Designing a minibinder against Ribonuclease HII

How does a small protein grip a surface where an exposed strand and greasy side chains lie among charged helices? It has to cover nonpolar atoms while leaving polar ones with a partner or access to water. This is the problem posed by a site on Ribonuclease HII from Pseudomonadota, approached here with a 66-residue minibinder. Every structure and binding effect described is a computer prediction, with nothing measured.

Target sequence: MKNIYPGLFDDLPFSLDEIVCGVDEAGRGPLAGPVFAAAVILDPNQPIDGLRDSKKLSEAKRDLLAPQIRAKALAWAIAEASEEEIDRLNILQASMLAMRRAVEALSTVPTLALIDGNRCPVMPIRGMAIIGGDDKVDSISAASILAKTARDAALVHLHAQYPEYCFDQHKGYGTKLHLERLHLHGASPVHRRSFAPVRNVIDLFGAQEVVA

Starting binder: MLRLILYVPDDAGLRRVIRFLRDLGPDRARIFIQGPSRAAAERVVRELRREFPHLEFHVADEADLR

Modelled complex:
Amino acid sequence: MKNIYPGLFDDLPFSLDEIVCGVDEAGRGPLAGPVFAAAVILDPNQPIDGLRDSKKLSEAKRDLLAPQIRAKALAWAIAEASEEEIDRLNILQASMLAMRRAVEALSTVPTLALIDGNRCPVMPIRGMAIIGGDDKVDSISAASILAKTARDAALVHLHAQYPEYCFDQHKGYGTKLHLERLHLHGASPVHRRSFAPVRNVIDLFGAQEVVA
Amino acid sequence: MLRLILYVPDDAGLRRVIRFLRDLGPDRARIFIQGPSRAAAERVVRELRREFPHLEFHVADEADLR
């Protein structure tokens, strides 16, 4: 396994005492559903092939890797921040909350969290933000896969509850199809009401009701 | 409704999850538990149900289960 971030791993004291988890979120952009995060501590004695290509992975490849990660990792947890929390906080703070929840829910206490992106959540343990970490660090790649697959599954479930929005196809992203259905049916209880496209539709539907 | 999917391998992990859920204090949650075996996960779910009777706990084994 190659470290493509040499300053991070060459100079850092990754002693036998360090218990390192990788952390990533999924679903900051969608108009509906929660934001998810995962934290993963990999087992160096049970390597998982294919993690190094995580940013180019197909849905099918992620679905193949997720069970392997869950079976082979030393520890993992998946957590969310709800649509209500996203609206109350904002999407940045909600994603930080989901990531903190995932780290804190780990059954083994990590000593260091490697966080995808440019910012760390507030946590009781030391964190390091790694830009592009899901492509650079295997444990972040694993967390990215777990968060993404869990979120996609949750949106397929929401499709069964609200089939008029086709969540099984766009997974809540603001595609042409999603926006058309949003304008046709209005916002559902799982839409992020603070996001501009959703708020605009809510306002439009409210204006129609007042006309009466 | 809070959704969590957690790996709980042993009693120490169970105590950590109990503390985490107490600190978080959710009114409603749906929590899926995976362990090193189905039997281990079932034991964890039984213990969590005793500790938090107001929350939902399930063995996380539907898609890649059995």

At the start, the binder's first strand pairs with the target strand carrying W76 and I78, and its first helix lies against target residues from E104 to V109. Each design is made from, and compared with, the best so far, called the current lead.

What does R16G, in the binder's first helix, do? The design ranks lower. Arginine hydrogen-bonds to the backbone of target L106 and rests against S107 and V109, whereas glycine holds no lasting contact. Binder L4 now touches target A105, apparently too little to compensate.

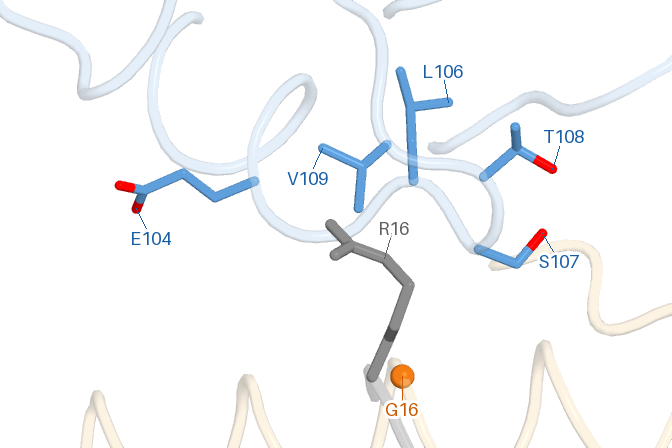
R16G near target E104 and L106 to V109, with the old side chain gray, the new one orange and target residues blue. Each close-up shows one of several predicted models, with close polar atoms joined by dashes; only those that persist from model to model count as bonds in the text.

What about R16L, with a larger, nonpolar side chain? It ranks far lower, and the binder cannot be placed reliably. Leucine's side chain cannot make arginine's hydrogen bond, so greasy bulk seems a poor substitute beside this target loop.

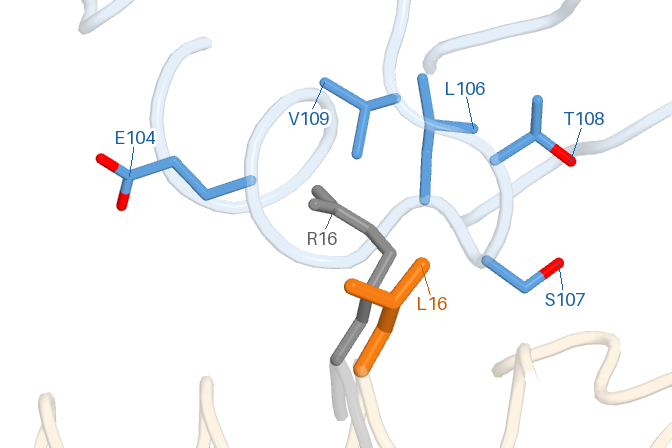
R16L beside target L106, S107 and V109.

How does Y7L fare in the binder's first strand? The modelled interaction gets much weaker, with no dependable pose. Tyrosine pairs backbone to backbone with target W76, leans against it, and has a backbone hydrogen bond to target S107. Leucine has the same backbone, which suggests that the side chain helps hold this arrangement.

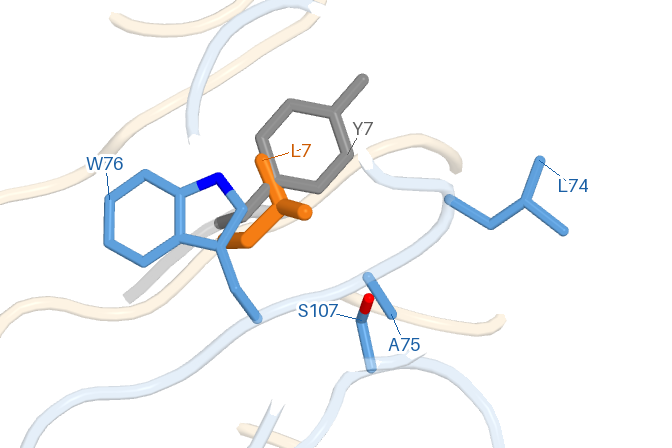
Y7L laid onto the earlier pose, near target W76 and S107.

And if that position stays aromatic while the helix also changes, in Y7W/F20I? This design ranks far lower, and its placement is uncertain. Tryptophan may be too large beside target W76, or isoleucine may not cover target E104 and A105 as binder F20 does. The two effects cannot be separated.

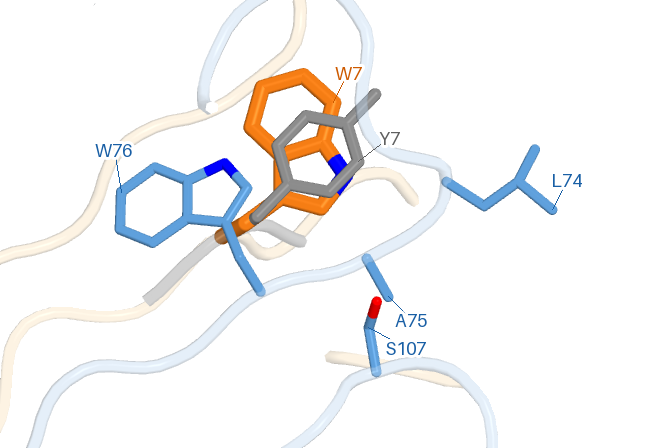
Y7W near target L74, A75, W76 and S107.

What happens when L2E puts a charge early in the first strand? The modelled interaction becomes much weaker. Leucine lies against target R101. Glutamate forms a salt bridge with that arginine but also sits close to target E85, the binder shifts, and its L6 loses touch with target A77. Repulsion between the acids plausibly outweighs the bridge.

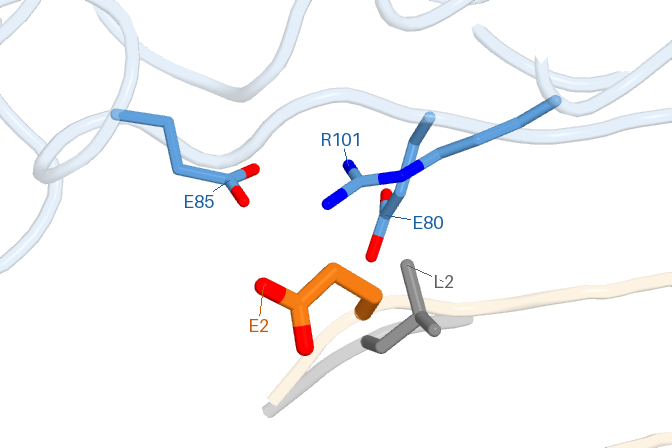
L2E among target E80, E85 and R101.

Do two binder loop mutations, P26A/D61T, make a difference? Yes, the design ranks higher and becomes the current lead. Neither position holds onto the target before or after, but binder L2 gains contact with target E80, and binder L24 with target R101. The loops may let the fold settle differently, though neither mutation can be credited alone.

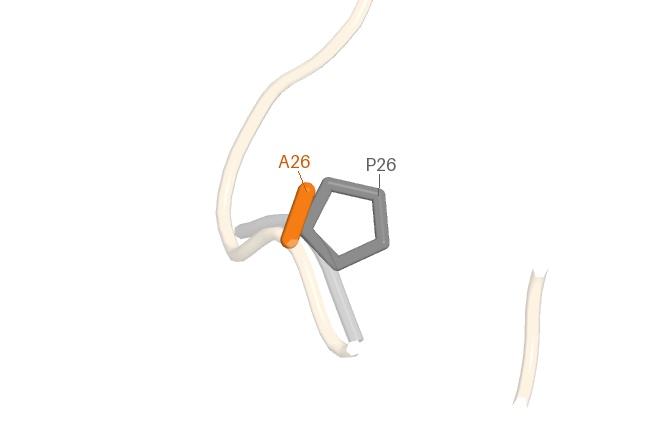
P26A, with no target residue close enough to draw.

With those carried forward, what comes of L24A/E62K? It ranks far lower, without a trustworthy pose. Alanine shortens the helix residue that touches target R101, while lysine reverses the loop charge that forms a salt bridge with target R70. Either loss could be responsible.

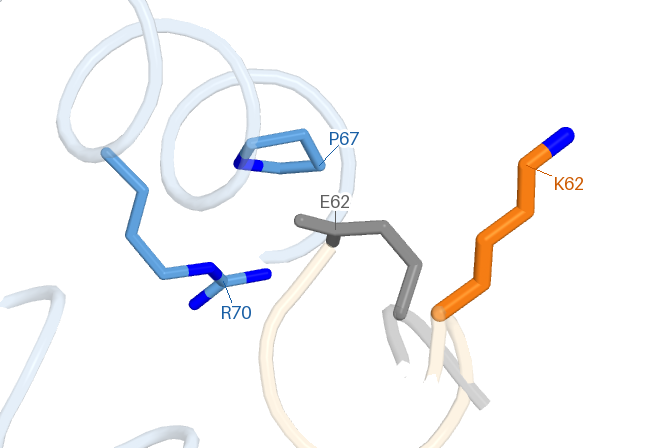
E62K laid onto the earlier pose, near target P67 and R70.

Where does R16Y/E62D stand? Far lower than the current lead. Binder position 16 leaves target S107, T108 and V109 for E18 and R126, and the shorter acid at binder position 62 trades target R70 for R119. In this shifted pose, binder F20 and L24 both lose target R101, and the new contacts appear to be poor replacements.

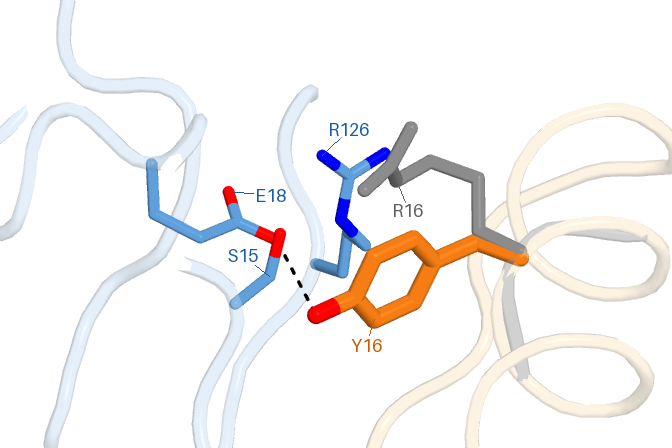
R16Y near target S15, E18 and R126, with the old binder laid onto the new pose.

What is the effect of I5E, midway along the pairing strand? The modelled interaction weakens greatly. Glutamate keeps isoleucine's contacts with target W76 and I78, including the backbone hydrogen bond to I78, and the binder's tail even adds contacts with target R70, W76 and T149. The likely cost is drawing a charge out of water and against nonpolar side chains.

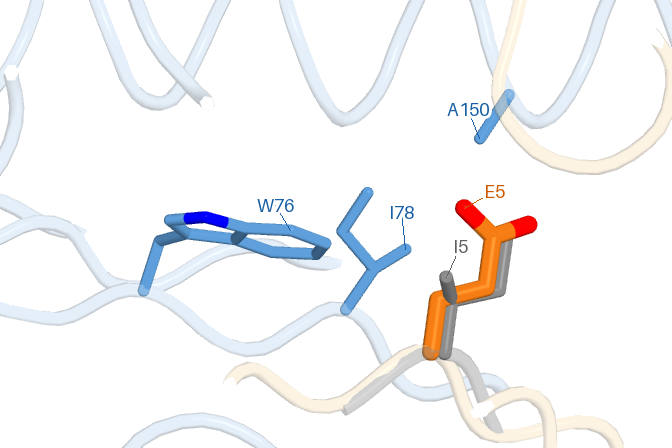
I5E beside target W76, I78 and A150.

How about G13N in the first helix? This design ranks far lower, and no reliable pose emerges. Glycine only grazes target S107, so perhaps there is no room for a side chain here.

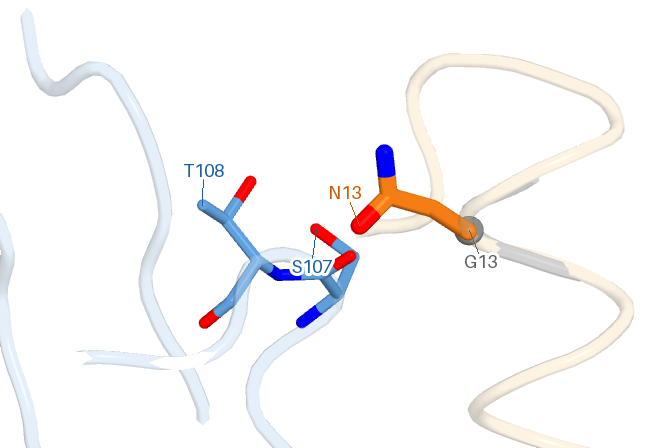
G13N laid onto the earlier pose, near target S107 and T108.

What follows from two neutral polar mutations, I5Q/V17T? The ranking is about level, and the current lead stays. The pose differs, however: binder position 5 pairs with target A129 instead of I78, and helix position 17 brushes target R126 instead of A105. The tie therefore says little about how glutamine suits the original site.

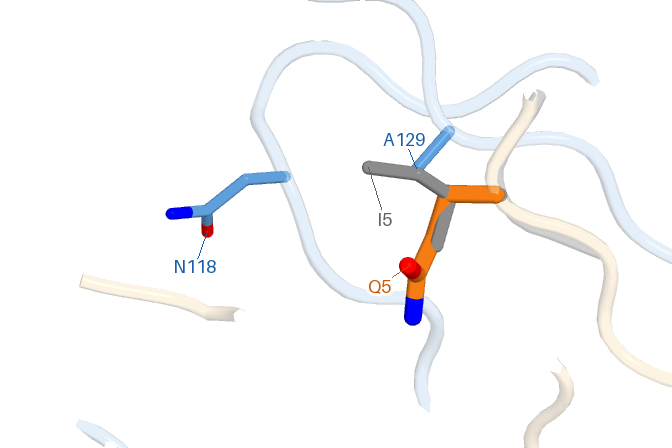
I5Q near target N118 and A129, with the old binder laid onto the new pose.

Does I31V, which trims one carbon from the second strand, matter? The modelled interaction gets stronger, making this the current lead. Neither residue has a persistent contact with the target, so the contacts do not explain the gain.

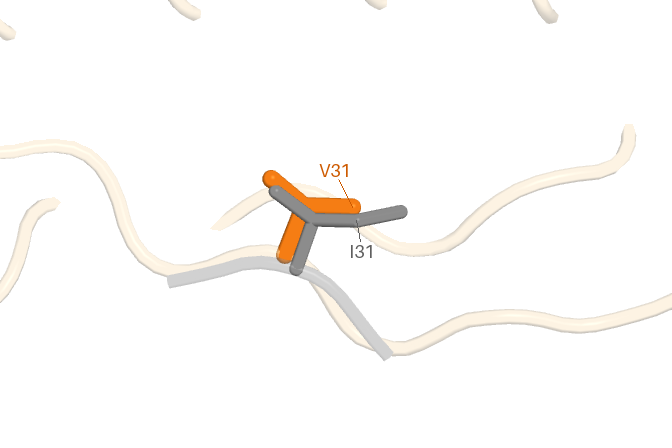
I31V, with no target residue near enough to show.

Keeping that valine, how does the small polar side chain of R16S perform? The design ranks lower. Serine touches target S107 and hydrogen-bonds to its backbone, but arginine bonds to target L106 and spans S107, T108 and V109. Reach seems to count along with hydrogen bonding.

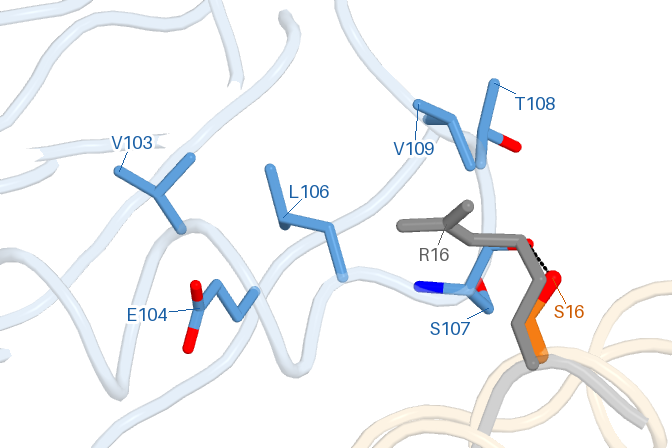
R16S beside target V103, E104 and L106 to V109.

What does an aromatic ring bring to the first strand in I5F? The design ranks higher and takes over as the current lead. Phenylalanine retains the contacts with target W76 and I78 and the backbone bond to I78, while binder Q34 gains a hydrogen bond to the backbone of target R70. The broader ring probably covers this nonpolar patch more fully.

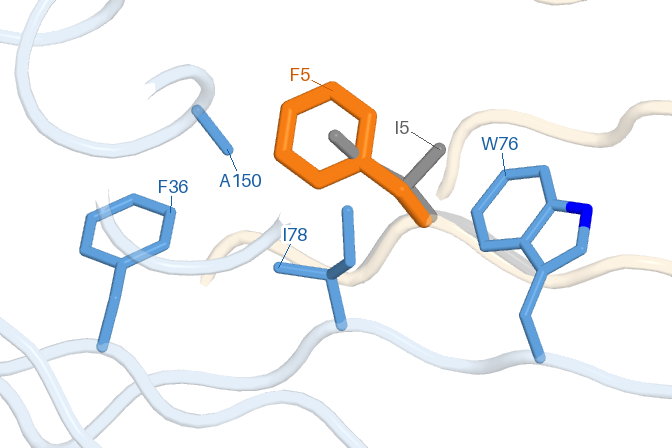
I5F among target F36, W76, I78 and A150.

And what of rings in the first helix, with V17H/L24Y? The modelled interaction gets far weaker, and the binder has no convincing placement. Valine just reaches target A105 and leucine rests on target R101, so either larger, more polar replacement might crowd this face.

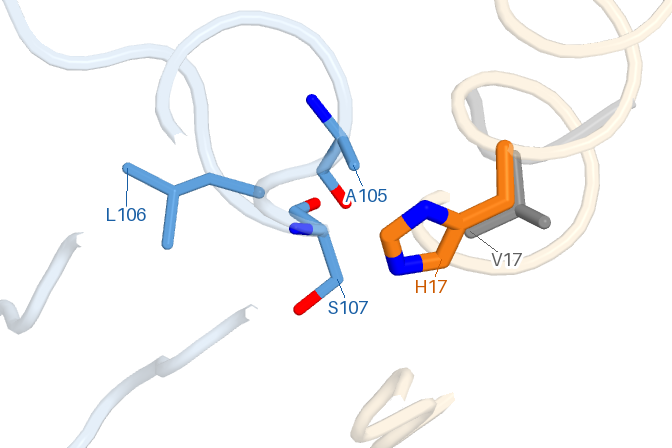
V17H laid onto the earlier pose, near target A105, L106 and S107.

The best design overall carries I5F/P26A/I31V/D61T and ranks far higher than the start, with a confidently predicted interface.

Final binder: MLRLFLYVPDDAGLRRVIRFLRDLGADRARVFIQGPSRAAAERVVRELRREFPHLEFHVATEADLR

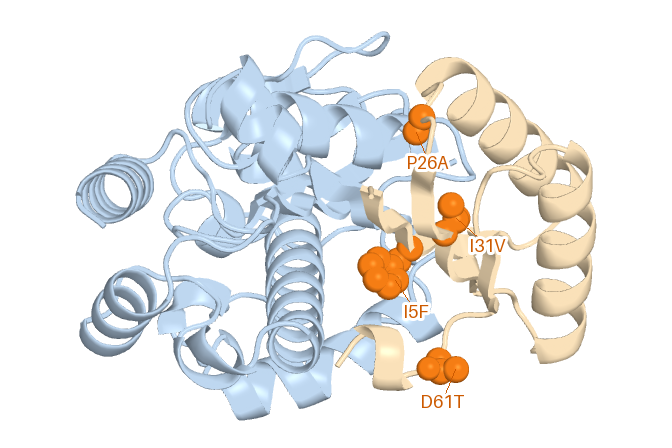
The whole final complex, with the target pale blue, the binder pale orange and side chains that differ from the start as orange spheres.

For this target, the predictions favor a binder strand that pairs with the backbone of target W76 and I78, carrying phenylalanine at binder position 5, tyrosine at 7 and leucine at 2. On the binder's helix, they favor a long arginine at 16 across the target loop from L106 to V109, and glycine at 13. Binder F20 and L24 cover the helix around target R101, and binder E62 pairs with target R70. These three look worth keeping, although each is changed only alongside another mutation. Away from the interface, the predictions prefer binder V31 and the combination of A26 and T61. They disfavor an acid against target W76 and I78 or near target E85, and they caution against enlarging the small binder residues that only skim the target.